The target was a DUF2849 domain-containing protein from Mycobacteriaceae.

Target sequence: MSAHRIDGQLYAIANAGWKHNFRDGAEAQVVYAGKTTPMRGELISDPASVGELAHRCAESYGVKRAQTMLGLKFREPRMPTVEEFADAAAREKIAAIRFTAVH

Starting nanobody, numbered sequentially along the chain: DVQLVESGGGLVQPGGSLRLSCAYSGSSFRLFAVDWYRQAPGKERELVAGIEIAGGNRADSTNYADSVKGRFTISRDSAKNTVYLQMNSLKPEDTAVYYCNAFFGSRRSAILYWGQGTQVTVSS

Folding the sequences together gives this model.
Amino acid sequence: MSAHRIDGQLYAIANAGWKHNFRDGAEAQVVYAGKTTPMRGELISDPASVGELAHRCAESYGVKRAQTMLGLKFREPRMPTVEEFADAAAREKIAAIRFTAVH
Amino acid sequence: DVQLVESGGGLVQPGGSLRLSCAYSGSSFRLFAVDWYRQAPGKERELVAGIEIAGGNRADSTNYADSVKGRFTISRDSAKNTVYLQMNSLKPEDTAVYYCNAFFGSRRSAILYWGQGTQVTVSS
Repeated sequence: MSAHRIDGQLYAIANAGWKHNFRDGAEAQVVYAGKTTPMRGELISDPASVGELAHRCAESYGVKRAQTMLGLKFREPRMPTVEEFADAAAREKIAAIRFTAVH
Repeated sequence: DVQLVESGGGLVQPGGSLRLSCAYSGSSFRLFAVDWYRQAPGKERELVAGIEIAGGNRADSTNYADSVKGRFTISRDSAKNTVYLQMNSLKPEDTAVYYCNAFFGSRRSAILYWGQGTQVTVSS
């Protein structure tokens, strides 16, 4: 699992079995700087949406680091397209969790 | 009832080593993953290393930033409820506050816990 912040939003990306805990949304807490913030975690499993998120993360890391940070192996020594990330997400059943604050 | 305690930071000369510890406790939550991040002054927080805890008899999965690969090693001692970051061949550019980020889960609840941070300073 890896935590990513994109445009001020917190995400987790992984293919481990824990993702099913968020299938219908789940309570979460983020504990940071001694402060506990209640949140809701929502599953993003649509391959196109996961592919777009993974591509944005990969651009921020660069082609070499992205493989390590996302746990993916690229077929070519170049940045994959969004569509290639989406295909990999579908094939490997990769998902993301979006964490949003609860009022 | 989950707690996370970081330790092991300090001042070290270039080429030296430090071992950071991320110790956790909490009886009702399972540890799924630990990531180490670092943040130098005026810079964005960056991922350094991560470990995903495998279930059953599968091996844990690890990953590293290119800047630390070959020098840093993330590992876990489940008997001590601790994840380690062994940092060897330290360089001045490794100077930062290091944060342990742990992901815990139970049946329908989760905790993403950030440690308070531990300062690592590499200076001659």

Structures and outcomes alike were computed rather than measured, with each effect judged by comparing predicted interfaces.

The first candidate, S28T+L31G+G105F+R107G, was predicted to bind more weakly than the starting design. The binder's Ser28 and Leu31 in CDR1 and Gly105 in CDR3 had made no consistent contact, while Arg107 had only grazed the target's Asn21. The variant could not be placed reliably on the target. Direct contacts did not explain this, though adding and removing glycines may have altered the shapes the loops preferred.

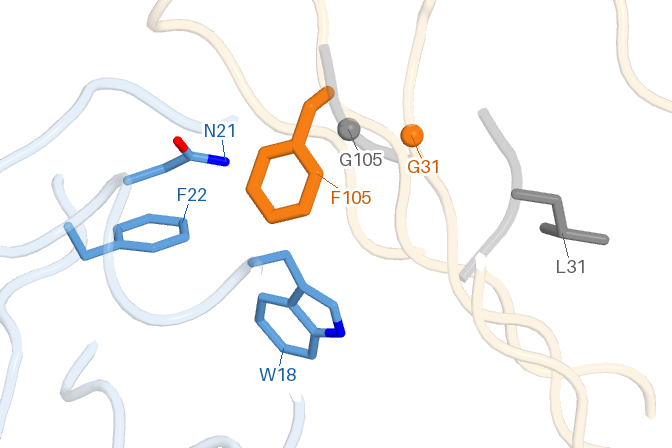
G105F and L31G near the target's Trp18, Asn21 and Phe22, with old side chains in gray, new ones in orange and target residues in blue. Dashes in these pictures mark polar contacts in a single prediction; a bond that most other predictions lack is treated as absent in the text.

F32M+D35S+F103R+R108A underperformed in silico and left the binding position uncertain. The binder's Phe32 had rested against the target's Trp18, and its Phe103 against Met1, Trp18, Phe22 and Phe99. Asp35 and Arg108 had made only glancing contacts. Putting a charged arginine into that hydrophobic patch was a plausible cause, although it was not tested alone.

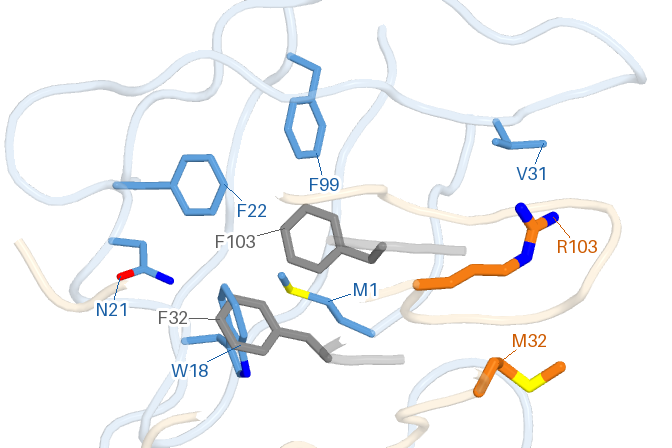
F103R and F32M beside the target's Met1, Trp18, Phe22 and Phe99.

F32Y+A33V+S109V+L112Y was expected to hurt badly, and no dependable complex emerged. The binder's Ala33 had sat against the target's Met1, and Leu112 against its Leu10 and Val30. Both positions received bulkier side chains, so crowding was one possibility. The candidate also added a hydroxyl near the target's Trp18 and removed one near its Glu27.

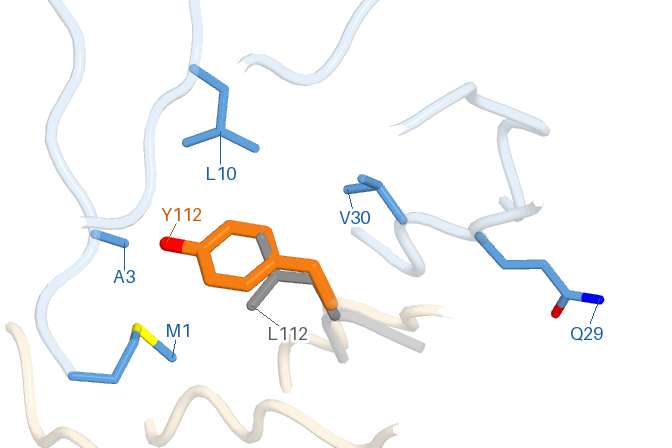
L112Y, overlaid on the earlier design's pose, with the target's Leu10, Gln29 and Val30.

With F103W+R107K+R108Q+A110G, all in CDR3, the nanobody was predicted to bind far more weakly. Its Ala110 had touched the target's Phe22 and Ala28 while forming backbone hydrogen bonds with Glu27 and Gln29, as neighboring strands do in a sheet. Flexible glycine could have loosened that pairing, and tryptophan could have overfilled the space at 103, but the variant's placement was too uncertain to tell.

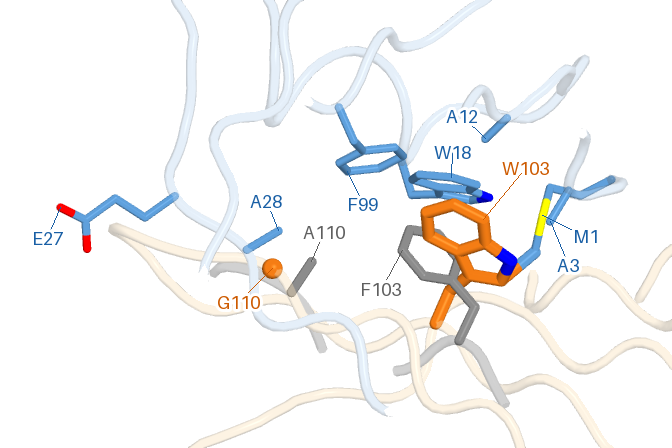
F103W and A110G among the target's Met1, Trp18, Glu27, Ala28 and Phe99.

F32M+F103V+S109Y+A110R was predicted to impair binding. It removed both binder rings that had met the target's Trp18 and put large side chains where Ser109 and Ala110 had lain along the target strand at Glu27. No clear binding arrangement remained, perhaps because the hydrophobic patch was underfilled while the strand was crowded.

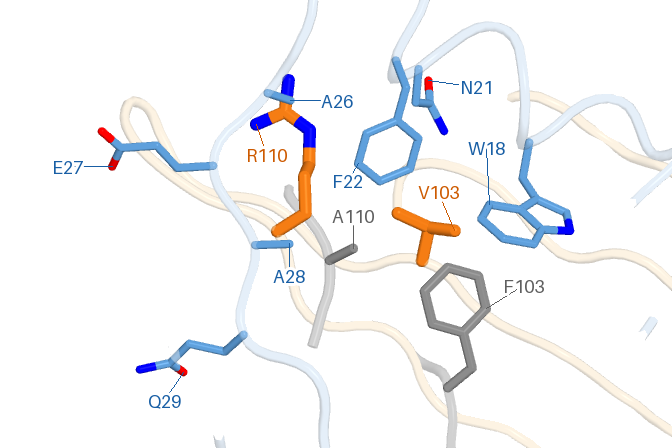
A110R and F103V with the target's Trp18, Phe22 and Ala26 through Gln29.

A33L+F103Y+S109T+Y113T was expected to hurt, and its contacts could not be assigned with confidence. The binder's Ala33 and Phe103 had both touched the target's Met1, so a longer side chain and an extra hydroxyl may have fitted poorly there. Threonine at 113 also offered less surface than the tyrosine that had leaned on the target's Val31.

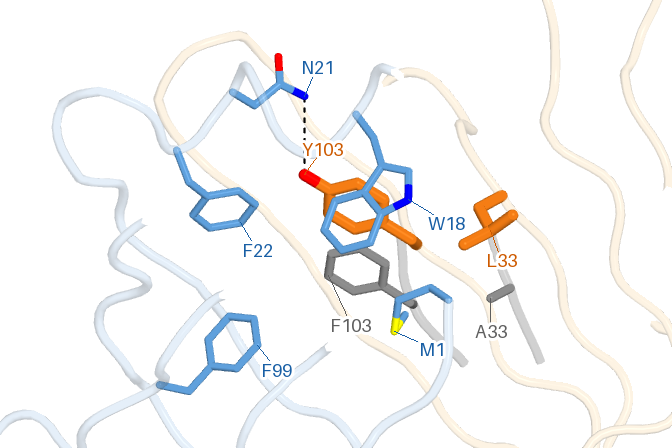
F103Y and A33L near the target's Met1, Trp18, Phe22 and Phe99.

S106H+R108Y+S109Y+Y113F underperformed by a wide margin in silico, with no trustworthy placement. The binder's Ser106 had brushed the target's Asn21, Arg108 the stretch from Asp24 to Glu27, and Ser109 Glu27. Bulky rings may have suited this polar edge poorly, though such light contacts hardly accounted for so large a loss. The ring facing the target's Val31 also lost its hydroxyl.

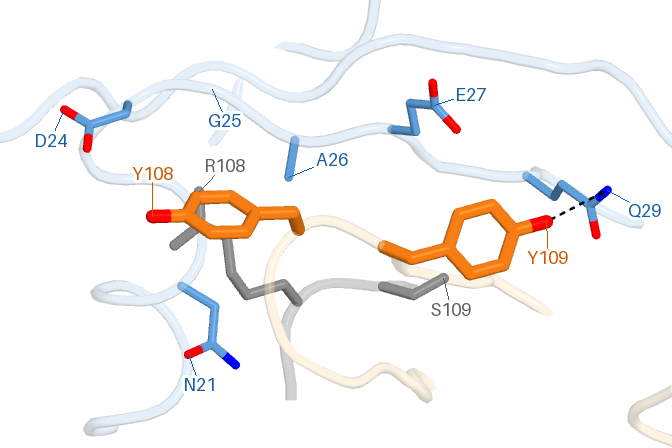
R108Y and S109Y alongside the target's Asn21, Asp24, Glu27 and Gln29.

The single change L112R was predicted to impair binding severely. The binder's Leu112 had nestled against the target's Leu10 and Val30 while its backbone paired with Gln29 and Val31. With arginine, the nanobody no longer had a well-defined position. Here the loss belonged to one change, and the likely reason was the cost of burying a charge among hydrophobic side chains.

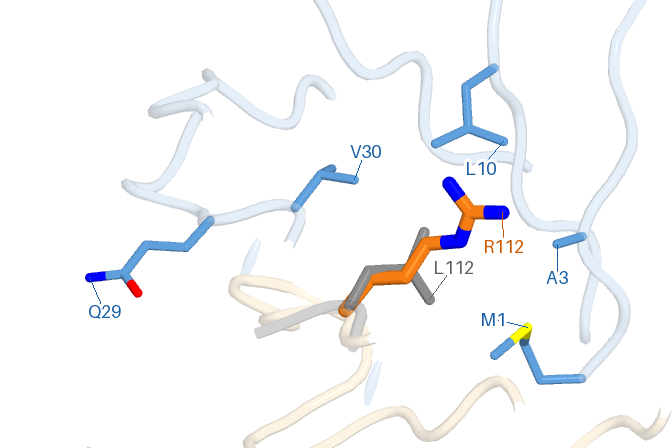
L112R, superimposed on the earlier design's pose, with the target's Met1, Ala3, Leu10, Gln29 and Val30.

S106T+R108D+I111V+Y113F was predicted to bind much more weakly and gave no reliable complex. Aspartate at binder position 108 put a negative charge near the target's Asp24 and Glu27, which may have repelled it. The subtler changes could also have mattered, since Ser106, Ile111 and Tyr113 had lain by the target's Asn21, Gln29 and Val31, respectively.

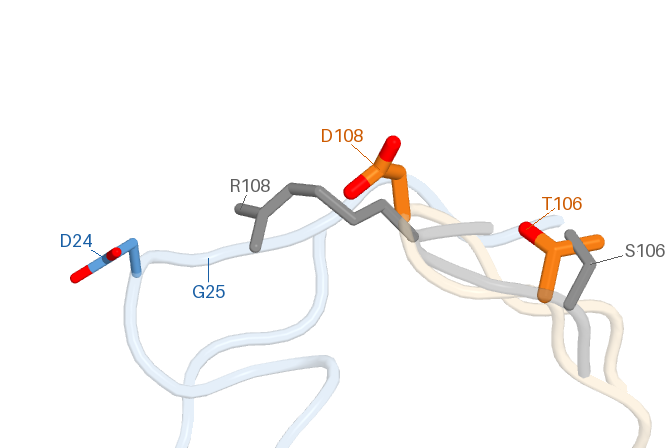
R108D and S106T with the target's Asp24 and Gly25.

A54I+R58Y+R107G+R108S underperformed in silico, its position on the target unresolved. The binder's Ala54 and Arg58 in CDR2 had made no lasting contact, and the two CDR3 arginines only faint ones, so the contacts offered little explanation. Losing three positive charges might have reduced attraction to acidic target residues.

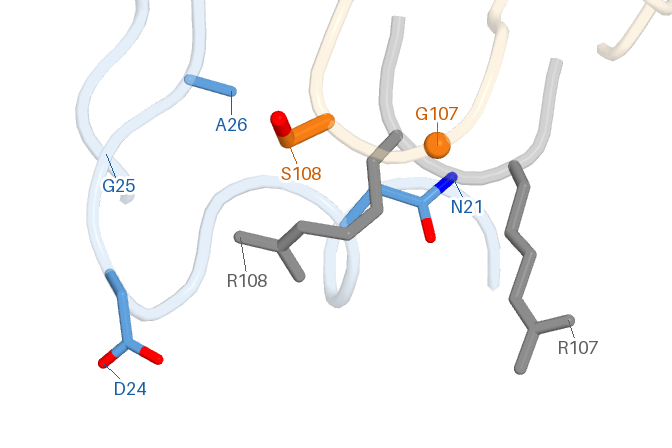
R108S and R107G near the target's Asn21, Asp24, Gly25 and Ala26.

The single change F32W was predicted to improve binding, and it became the running best. Phenylalanine at this CDR1 position had reached only the target's Trp18, whereas tryptophan also met Asn21 and Phe22. Its larger ring system probably covered that face of the helix more completely. In the framework, the binder's Arg45 gained a backbone hydrogen bond to the target's Arg65.

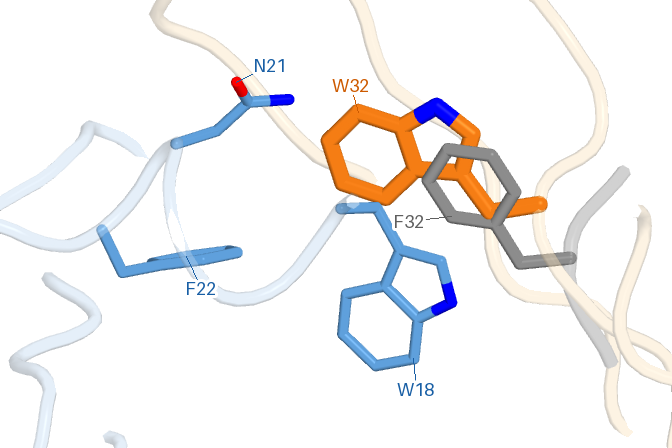
F32W beside the target's Trp18, Asn21 and Phe22.

Built on that design, E52R+R108Y+I111L+Y113W was expected to hurt greatly. The binder's Glu52 in CDR2 had touched the target's Met1 and Ala16 and hydrogen-bonded to the Met1 backbone. Reversing its charge beside the target's amino terminus may have been costly. However, the other changes all lay along the paired CDR3 strand, and there was no dependable structure to help separate their effects.

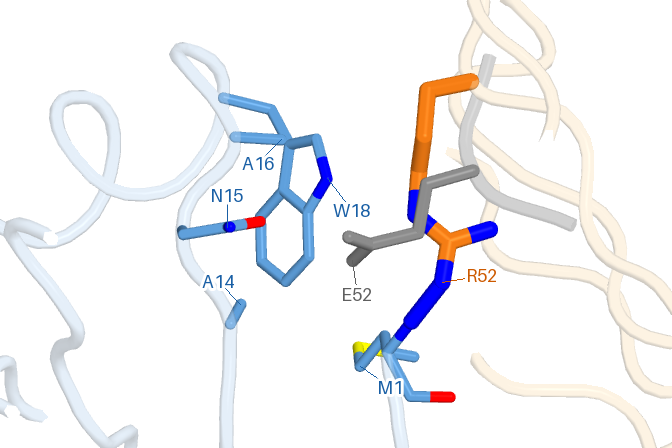
E52R with the target's Met1, Ala14, Asn15, Ala16 and Trp18.

F103N+S106Y+I111V+Y113F was predicted to bind far more weakly, with no settled binding position. Small, polar asparagine seemed a poor replacement for the binder's Phe103 among the target's Met1, Trp18, Phe22 and Phe99. Still, I111V+Y113F had appeared in an earlier large loss, and tyrosine added bulk near the target's Asn21, so the cause remained open.

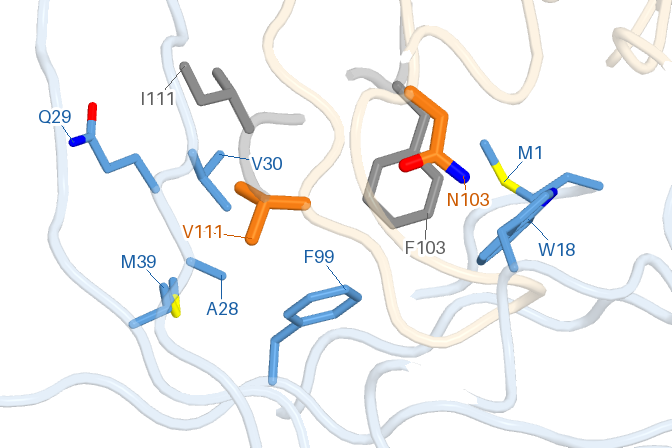
I111V and F103N, overlaid on the earlier design's pose, with the target's Met1, Trp18, Gln29 and Phe99.

W32F+S106R+R107G+R108S underperformed sharply in silico. Back as phenylalanine, binder residue 32 kept the target's Trp18 but lost Asn21 and Phe22, undoing the earlier gain and probably contributing to the drop. In CDR3, Arg106 found no regular partner, Gly107 still skimmed the target's Asn21, and Ser108 kept the backbone bond to its Glu27 seen in the running best. A contact gained between the binder's Ala110 and the target's Ala28 did not compensate.

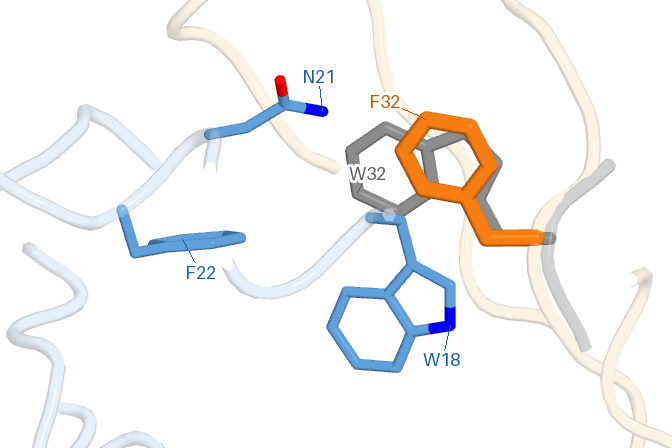
W32F beside the target's Trp18, Asn21 and Phe22.

R108K on its own left predicted binding about the same and was not carried forward. The lysine preserved the charge but only brushed the target's Ala26 and Glu27, without arginine's backbone bond to Glu27. Meanwhile, the binder's Ser106 gained a backbone hydrogen bond to the target's Asn21, which may have balanced the loss.

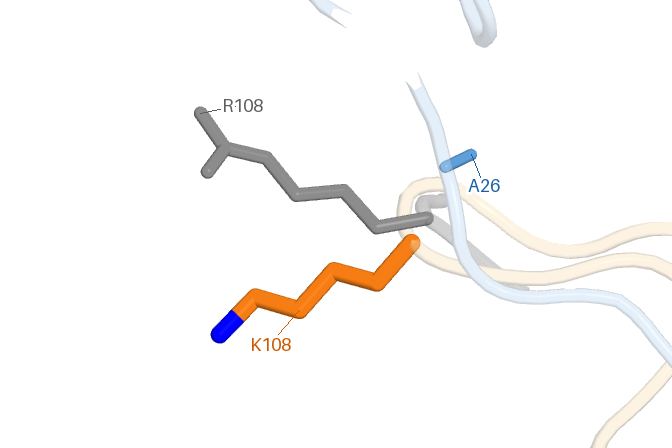
R108K near the target's Ala26.

G55D+F103L+R108K+S109K was predicted to bind more tightly, and all four changes joined Trp32 in the running best. Where serine had only grazed the target's Glu27, Lys109 lay against Glu27 and Gln29 and hydrogen-bonded to the latter. Leu103 kept the target's Met1 and Trp18 but gave up Phe22 and Phe99. The binder's Lys108 retained the backbone pairing, and Asp55 made no consistent contact.

Elsewhere, the binder's Asp35 settled against the target's Met1, and Glu52 gained hydrogen bonds to the target backbone at Asn15 and Ala16. The smaller leucine may have let the nanobody sit closer, though no single change could be credited.

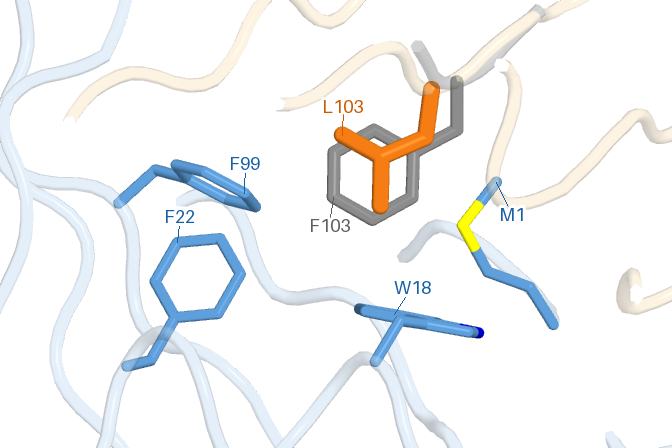
F103L among the target's Met1, Trp18, Phe22 and Phe99.

A54Q+R58K+S106R+K108G outperformed that design in silico and became the running best. The binder's Gln54 now lightly touched the target's Ala16 and Gly17, while Lys58 and Arg106 had no stable partners. Gly108 kept the backbone bond to the target's Glu27, which needed no side chain. The binder's Lys109 actually lost its contacts with the target's Gln29, so the contacts did not readily explain the gain.

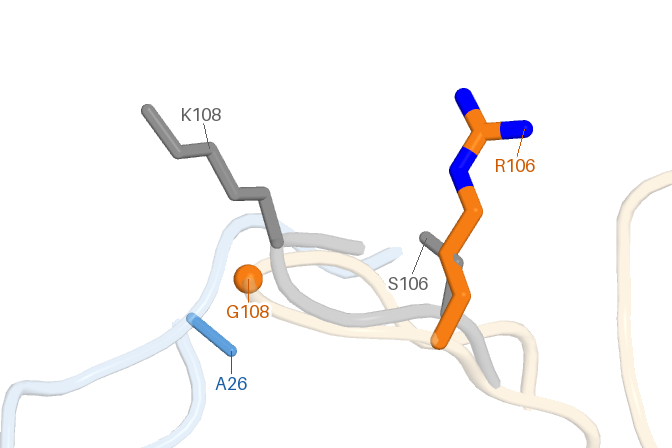
K108G and S106R with the target's Ala26.

W32F+N57G+L103F+G108K was predicted to impair binding and was set aside. The binder's Phe32 held the target's Trp18 and Phe22 but lost Asn21, and Phe103 traded the target's Met1 for Ala12. Binder position 57 stayed out of contact. The framework lost contacts with the target's Arg65, and Glu52 lost its bond to the target's Ala16 backbone. There were gains too: the binder's Lys108, Lys109, Leu47 and Leu112 reached the target's Asn21, Gln29, Thr68 and Phe99, respectively. Together, these shifts suggested that the nanobody had settled into a less favorable fit.

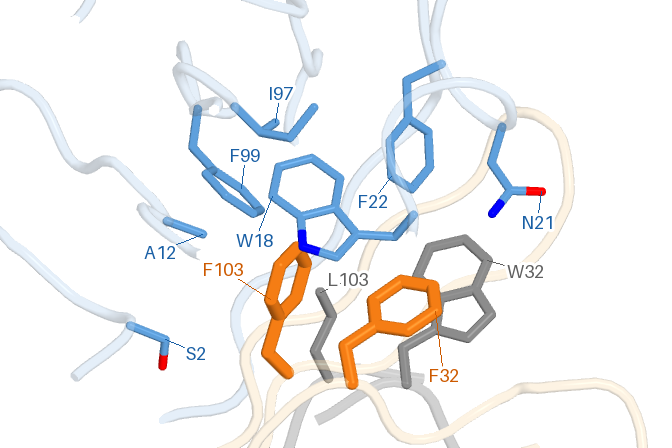
L103F and W32F with the target's Ala12, Trp18, Asn21, Phe22 and Phe99.

The best design overall carried F32W+A54Q+G55D+R58K+F103L+S106R+R108G+S109K. It was predicted to bind far more tightly than the starting nanobody, with a confidently modelled interface.

Final sequence: DVQLVESGGGLVQPGGSLRLSCAYSGSSFRLWAVDWYRQAPGKERELVAGIEIQDGNKADSTNYADSVKGRFTISRDSAKNTVYLQMNSLKPEDTAVYYCNALFGRRGKAILYWGQGTQVTVSS

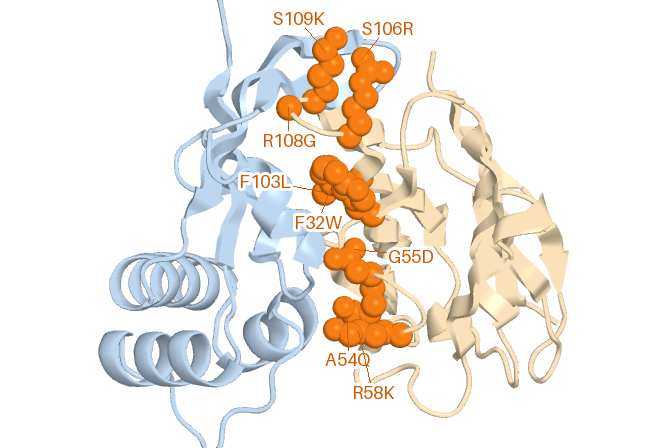
The whole final complex, with the target in pale blue, the binder in pale orange and side chains that differ from the start as orange spheres.

Against this target, the predictions favored a binder that paired its backbone with the target strand from Glu27 to Val31, using positions 108, 110, 112 and 114. Along that stretch, the best design kept a small Ala110 against the target's Phe22, a hydrophobic Leu112 against its Val30, and aromatic Tyr113 and Trp114 against its Val31 and Tyr32. Binder position 108 was more permissive, accommodating arginine, lysine or glycine.

The predictions also favored hydrophobic cover for the target's Met1, Trp18 and Phe22. Tryptophan at binder position 32 was the only improvement isolated on its own, while leucine at 103 arrived as part of a favorable group. Around them, the binder's small Ala33 and acidic Asp35 met the target's Met1, Glu52 hydrogen-bonded to its Met1, Asn15, Ala16 and Trp18, and Tyr37 bonded to its Ala3 backbone. The framework added a salt bridge from Glu44 to the target's Arg65 and a hydrophobic contact from Leu47 to its Met69.

The clearest thing to avoid was arginine at binder position 112. With less certainty, because the changes came in groups, the predictions also disfavored charged or polar residues at 103, a charge reversal at 52, extra bulk at 33, glycine or arginine at 110, and tyrosine or aspartate at 108.